User: The target is an NlpC/P60 domain-containing protein.

Target sequence: MWTDDWIGLPYAERGRGPEAFDCLGLWLALQQLRFGREIPDPDCTMQAALRQSVVDEFRPRFERVEIAEEGDALLFLSAGRPLHLGYALNNRDMLHIEAHSGSRVDCWRSMRWNGKLEGIYRVR

Starting minibinder: QKPKFEFVEEFEENGFKVKLYKRRSGKYAIWVVKNKRLHPFYTDEEDKENAKEVLKKTVKKLLQ

The two are predicted to dock like this:
Amino acid sequence: MWTDDWIGLPYAERGRGPEAFDCLGLWLALQQLRFGREIPDPDCTMQAALRQSVVDEFRPRFERVEIAEEGDALLFLSAGRPLHLGYALNNRDMLHIEAHSGSRVDCWRSMRWNGKLEGIYRVR
Amino acid sequence: QKPKFEFVEEFEENGFKVKLYKRRSGKYAIWVVKNKRLHPFYTDEEDKENAKEVLKKTVKKLLQ
């Protein structure tokens, strides 16, 4: 499974690989790997990057969806602010990375994540 | 506890620094350094020299 290469990777703020990633860096790398997409890296905070990716340069290419498919961006809030990004594997599971853990697969429908989901965004 | 990506070598291609890695699967990948960032590219190649030839073409296409 292609996901085996992407589990257990360490976190680094602004990490873009190959040794370490942040949540945006991981999502960007997987877009290239799985879809051949070259999404511009805004080199800024995750909030500003997501706004630019969804709204500014790629607005005609992004769609808010209700049912996740592989590659969709899962945007999560913490205390009402966008803070985290997951790579959807399907409508239940995501591949993601957090500041104090390695990359892993989690169920984003779980009690920990379900209430924090702001939205699901698809590149066209 | 092997790393997910084993570093193989670093070289220059078309003026870009390129890092060649071997995944746990035995297939090769590269990371191209652009604007102090790494951009990964994967291949299905398990032979080092074949992988380098495929990746040289990918680097040229991507960065031009």

Model: All structures and changes in binding here are predictions, not measurements.

User: What do the binder replacements Lys19→Arg and His39→Arg do?

Model: This mutant is more likely to bind, by the model, and becomes the best design so far. The starting binder has no reliable placement, but now its Arg39, on strand 4, lies against target Gln32 and forms a salt bridge with target Glu38. Binder Arg19 makes no lasting contact, so Arg39 is the likelier contributor, though neither is tested alone.

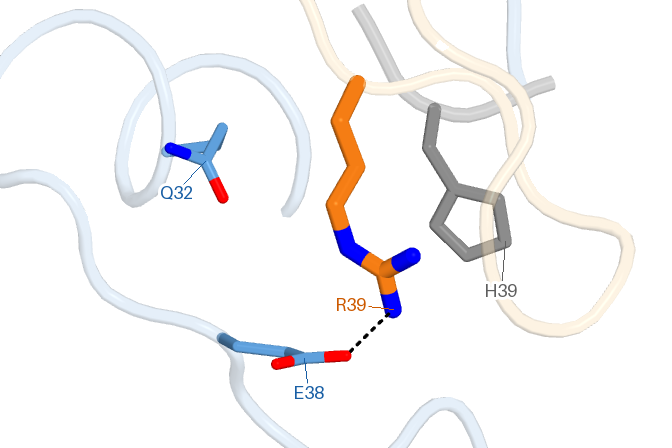
His39→Arg beside target Gln32 and Glu38, with the old side chain gray, the new one orange and target residues blue. Only one of the repeated predictions is pictured each time, with dashes for its possible hydrogen bonds; some don't hold up in repeat predictions, and the text doesn't count them.

User: What about Phe5→Ser, Leu38→Asp and Arg39→Tyr?

Model: The model makes binding far less likely. Before, binder Phe5 touched target Asp5, Trp6, Leu9 and Pro18, and binder Leu38 also met that proline. The mutant cannot be placed reliably, plausibly because it loses two hydrophobic side chains and a salt bridge.

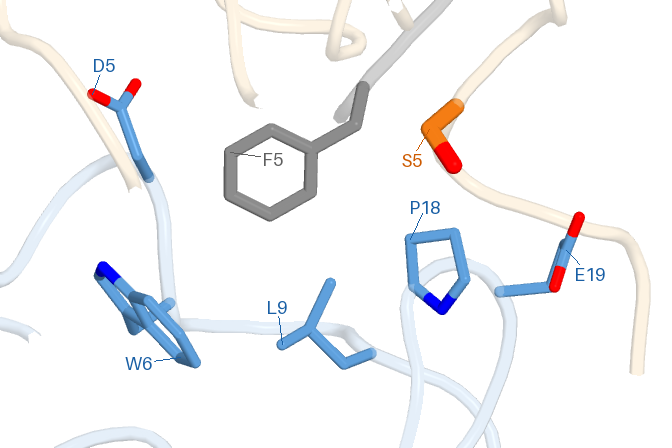
Phe5→Ser near target Asp5, Trp6, Leu9 and Pro18.

User: And Phe5→Tyr with Arg37→Glu?

Model: Predicted binding is again much less likely, with no clear docking position. Binder Arg37 paired with target Asp41, which glutamate could repel, while tyrosine brings a hydroxyl to a largely nonpolar patch. Either could be responsible.

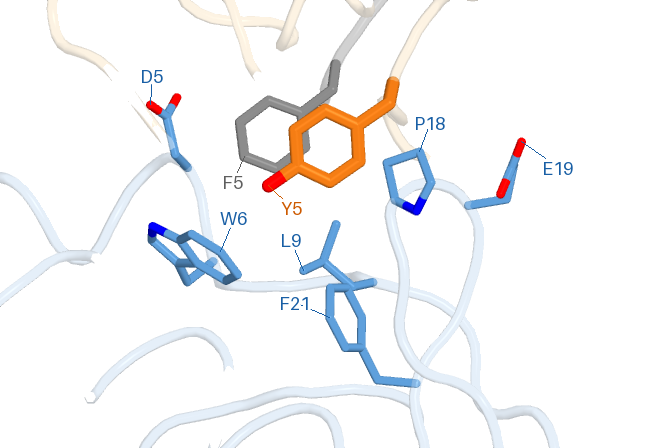
Phe5→Tyr near target Trp6, Leu9, Pro18 and Phe21.

User: How does Phe5→Asp with Lys34→Arg fare?

Model: It is far less likely to bind, by the model, and its placement is uncertain. Arginine keeps the charge that paired binder Lys34 with target Glu38, so suspicion falls on replacing an aromatic ring with an acid beside target Asp5 and Leu9.

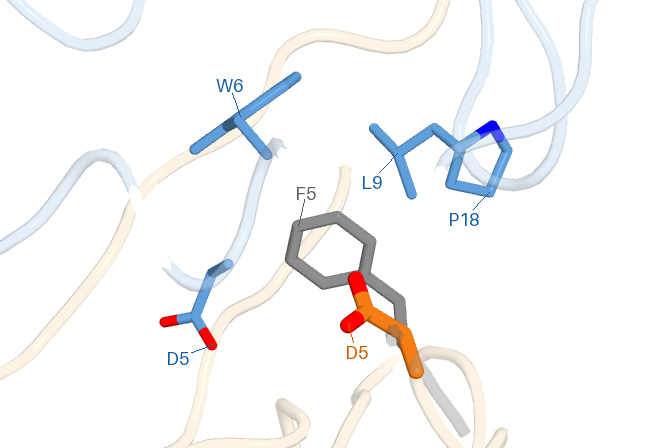
Phe5→Asp near target Asp5, Trp6, Leu9 and Pro18.

User: What happens with Pro40→Trp and Tyr42→Ser?

Model: The modelled chance of binding falls. Binder Pro40 fitted against target Ala29, Gln32 and Leu33, while binder Tyr42 hydrogen-bonded to target Asp5 and Trp6. No dependable arrangement remains. Tryptophan may be too bulky for the first spot, or serine too small for the second.

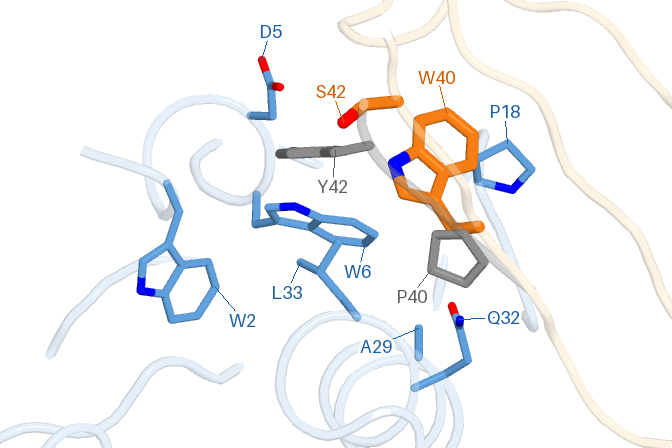
Pro40→Trp and Tyr42→Ser with target Asp5, Trp6, Ala29, Gln32 and Leu33.

User: What about Phe5→Lys, Arg39→Thr and Tyr42→Val?

Model: The model rates this mutant far less likely to bind and finds no convincing fit. It removes the rings that met target Trp6 along with the charge facing target Glu38, so the losses cannot be told apart.

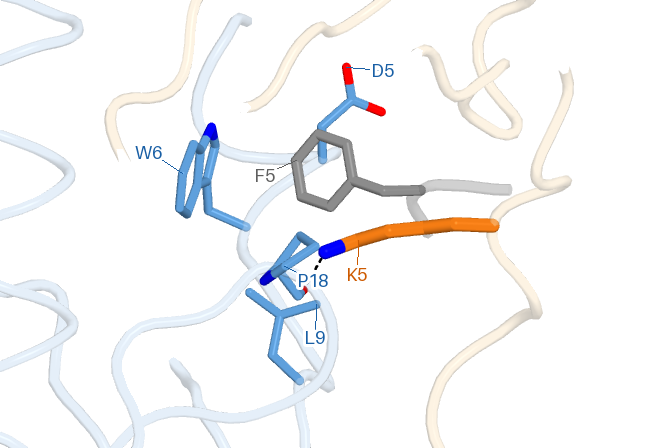
Phe5→Lys near target Asp5, Trp6, Leu9 and Pro18.

User: And Arg23→Lys with Arg39→Pro?

Model: Binding is predicted to be less likely, with no settled placement. Binder Arg23 and Arg39 formed salt bridges with target Asp5 and Glu38, respectively. Lysine keeps its charge, whereas proline has none and may also distort the strand.

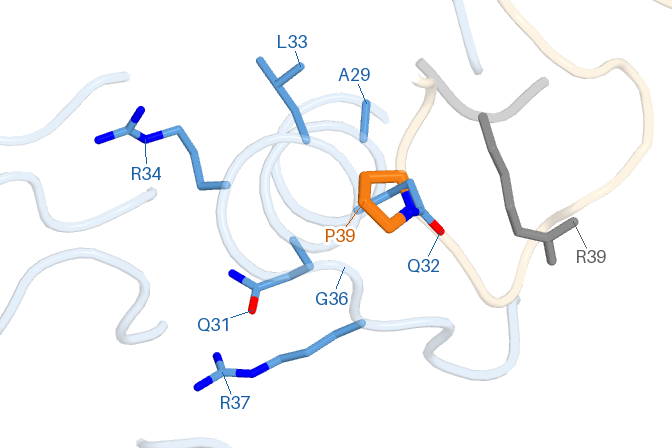
Arg39→Pro laid onto the earlier design's pose, near target Ala29, Gln32 and Leu33.

User: What do Lys4→Ser and Val33→Thr do?

Model: They make binding more likely, by the model, and both carry forward. In a binder loop, Lys4 hydrogen-bonded to the backbone of target Asp4 and Ile7. The serine bonds to the backbone of target Asp5, and binder Arg24 takes over lysine's former partners, perhaps because it has more room. Binder Thr33, like the valine, has no persistent contact, though it could act indirectly.

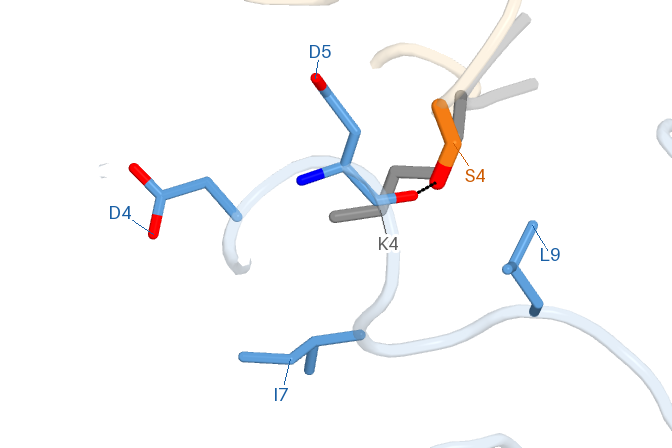
Lys4→Ser beside target Asp4, Asp5, Ile7 and Leu9.

User: How about Tyr42→Phe with Lys48→Leu?

Model: The predicted likelihood of binding rises, making this the best design so far. Binder position 42 gives up its hydrogen bonds to target Asp5 and Trp6, but the ring now rests against target Trp6 as well as Leu33, suggesting that nonpolar packing matters more there. Binder position 48, in the helix, has no stable target contact before or after.

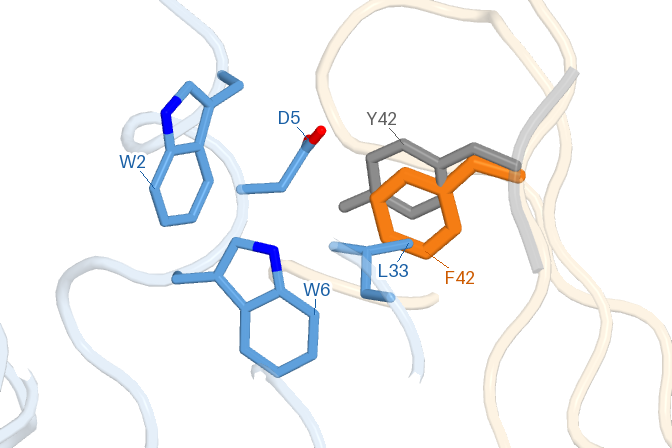
Tyr42→Phe among target Trp2, Asp5, Trp6 and Leu33.

User: What happens with Ser4→Lys, Arg37→Ile and Phe42→Leu?

Model: This mutant is far less likely to bind, by the model. Binder Leu42 reaches target Leu33 but not Trp6, and binder position 37 trades target Ile39 and Asp41 for Glu38. Binder Lys4 regains its earlier backbone bonds as Arg24 loses them, and binder Arg23 stops packing against target Asp5.

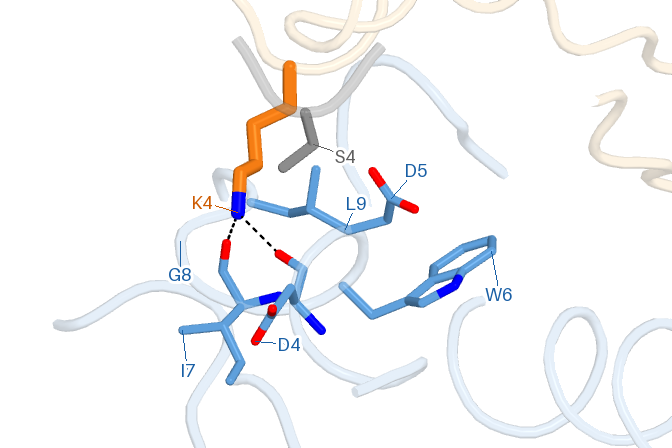
Ser4→Lys beside the target stretch from Asp4 to Leu9.

User: And just Ser4→Lys with Phe42→Leu?

Model: The model again finds binding far less likely than for the best design so far, so the drop does not require Arg37→Ile. The same contacts vanish at binder positions 23, 24 and 42. Leucine may be a poor substitute for a flat ring beside target Trp6, but the lysine could also contribute.

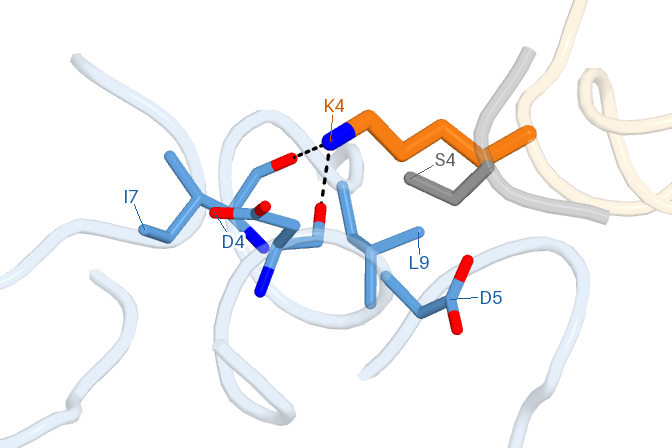
Ser4→Lys with target Asp4, Asp5, Ile7 and Leu9.

User: What about Ser4→Lys, Asn14→Glu and Phe42→Leu?

Model: Binding remains far less likely in the prediction. Binder loop position 14 holds no target contact in either form, and the previous losses recur. New hydrogen bonds from binder Trp31 to the backbone of target Arg16 and Gly17 apparently do not compensate.

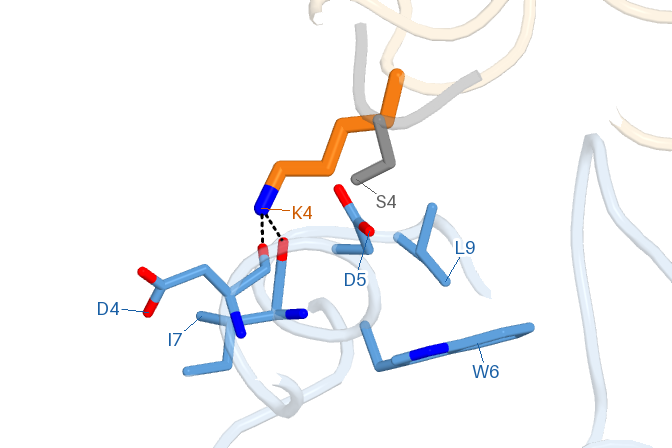
Ser4→Lys near target Asp4, Asp5, Trp6, Ile7 and Leu9.

User: How do Arg24→Lys and Arg37→Lys fare?

Model: The mutant is about as likely to bind, by the model, and is not carried forward. Binder Lys24 keeps the backbone bonds to target Asp4 and Ile7. Binder Lys37 shifts a backbone bond from target Ile39 to Asp41 and adds a salt bridge with target Asp43, while binder Ser4 and Trp31 lose some contacts. These changes may roughly cancel.

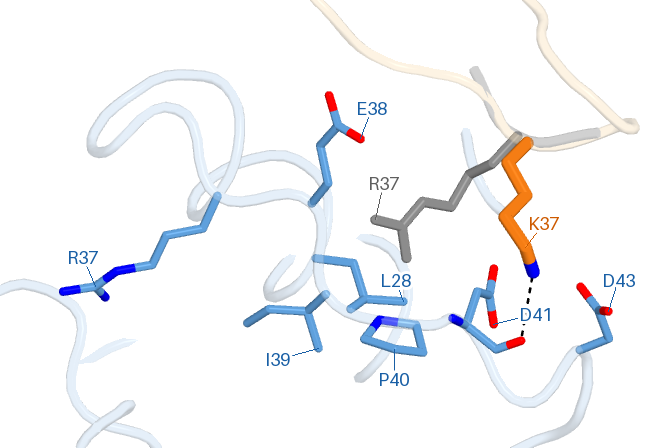
Arg37→Lys near target Ile39, Asp41 and Asp43.

User: What do Arg19→Thr and Trp31→Asp do?

Model: They sharply lower the computed chance of binding, and the binder sits differently. Its Trp31, on strand 3, covered target Trp6, Pro18, Phe21 and Ala29, and its Arg19 had come to pair with target Glu19. Neither new residue holds a contact. Aspartate probably suits that hydrophobic surface poorly, though the lost salt bridge may matter too.

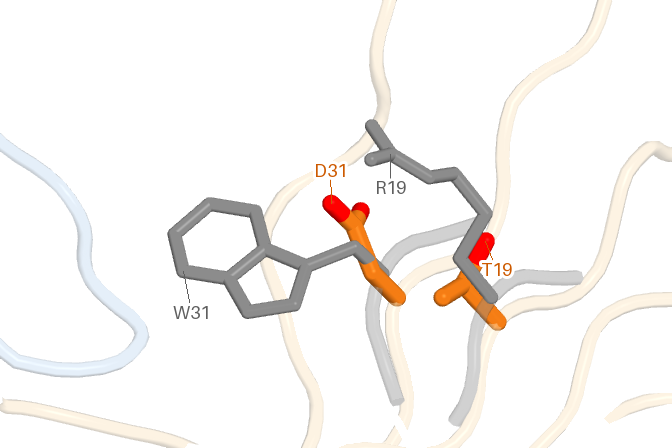
Trp31→Asp and Arg19→Thr, with the old binder laid onto the new pose and no target residue close enough to draw.

User: What about Ser4→Lys, Arg37→Ile and Phe41→Tyr?

Model: This combination is more likely to bind, by the model, and becomes the best design so far. Binder Ile37 rests on target Pro40, a nonpolar pairing that replaces contacts with target Ile39 and Asp41. Binder Tyr41 meets target Gln32 as phenylalanine did, and binder Phe42 adds target Asp5. No single replacement can take the credit. However, binder Lys4 again takes over Arg24's backbone bonds, which points to Phe42→Leu as the likelier cause of the drops in the mutants carrying it.

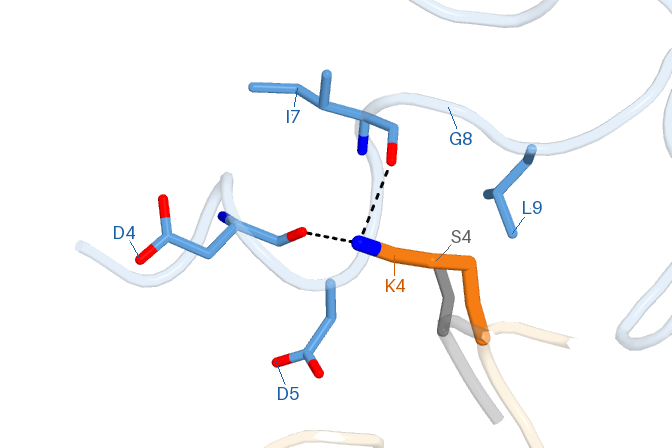
Ser4→Lys beside target Asp4, Asp5, Ile7, Gly8 and Leu9.

User: And Glu6→Ala with Val59→Ile?

Model: The model makes binding much less likely. Neither binder position touches the target consistently, before or after. Elsewhere, backbone bonds appear, while binder Arg23 and Tyr41 lose their packing against target Asp5 and Gln32, respectively. The contacts do not readily explain so large a drop.

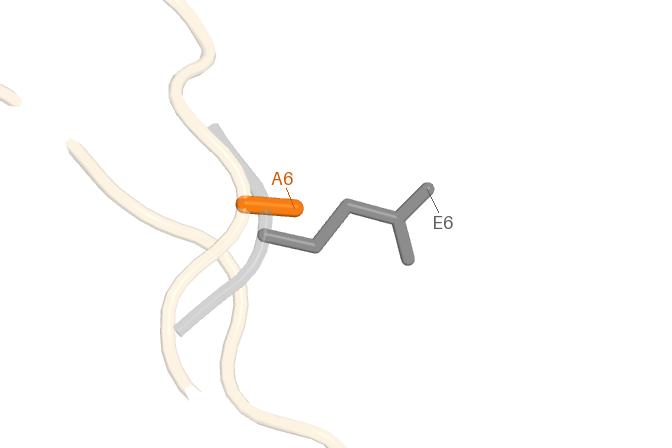
Glu6→Ala, with no target residue near enough to show.

User: What happens with Lys34→Asn and Arg39→Trp?

Model: The mutant is less likely to bind, by the model. Both old side chains formed salt bridges with target Glu38. Binder Asn34 loses contact, while binder Trp39 still lies against target Gln32 and Glu38 and hydrogen-bonds to the latter. That neutral bond may not make up for the missing positive charges.

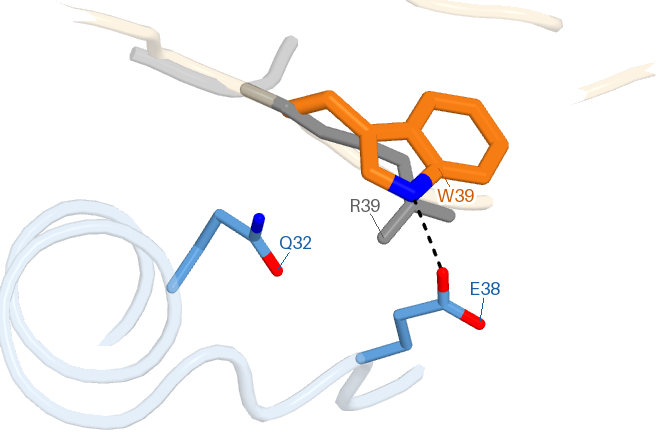
Arg39→Trp beside target Gln32 and Glu38.

User: How about Ser25→Asn, Asp47→Asn and Val59→Ile?

Model: Predicted binding becomes far less likely. None of these binder positions engages the target steadily in either form, so direct contacts give no explanation, although binder Arg23 and Tyr41 again lose packing. Val59→Ile also appeared in an earlier large drop and might disturb the binder's helix, but it is never tested alone.

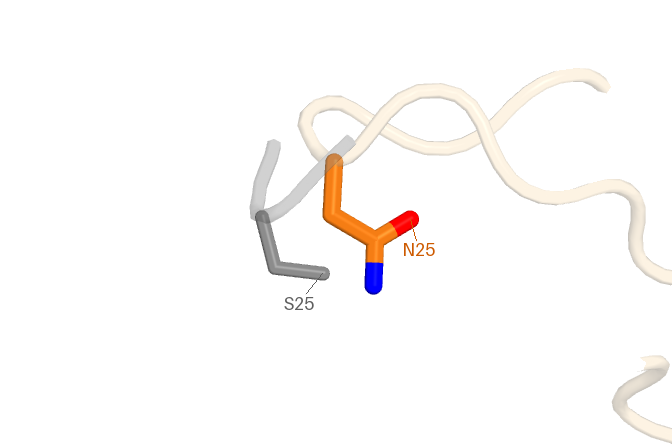
Ser25→Asn, with no target residue close enough to draw.

User: Which design is best overall?

Model: The best is the one produced by Ser4→Lys, Arg37→Ile and Phe41→Tyr: QKPKFEFVEEFEENGFKVRLYKRRSGKYAIWVTKNKILRPYFTDEEDLENAKEVLKKTVKKLLQ

By the model, it is far more likely to bind than the start, and its interface is predicted with confidence. It carries Lys19→Arg, Val33→Thr, Arg37→Ile, His39→Arg, Phe41→Tyr, Tyr42→Phe and Lys48→Leu, with position 4 back to lysine.

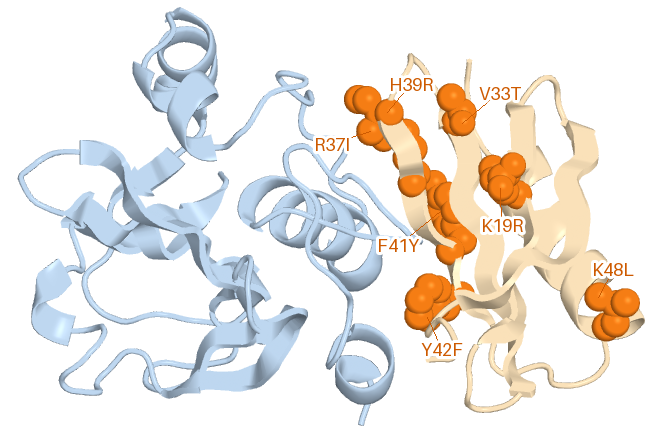
The final complex, with the target pale blue, the binder pale orange and side chains that differ from the start as orange spheres.

User: What does this target want from a binder?

Model: The predictions favor hydrophobic strand residues supported by positive charges, though each position's role is inferred from combined replacements. Aromatic rings carry much of the packing: binder Phe5 on target Leu9 and Pro18, binder Trp31 on target Trp6, Pro18, Phe21 and Ala29, and binder Phe42 on target Trp6 and Leu33. The binder's compact Pro40 and its Tyr41 meet target Gln32, and its Ile37 meets target Pro40.

Among polar contacts, the predictions favor binder Arg23 facing target Asp5, binder Lys34 and Arg39 facing target Glu38, and a hydrogen-bond donor at binder position 4 or 24 for the backbone of target Asp4 and Ile7. They weigh against small polar or charged residues in place of the rings, leucine at binder position 42, bulk at 40 and loss of charge at 39. Even mild replacements without target contact, such as Val59→Ile, deserve caution.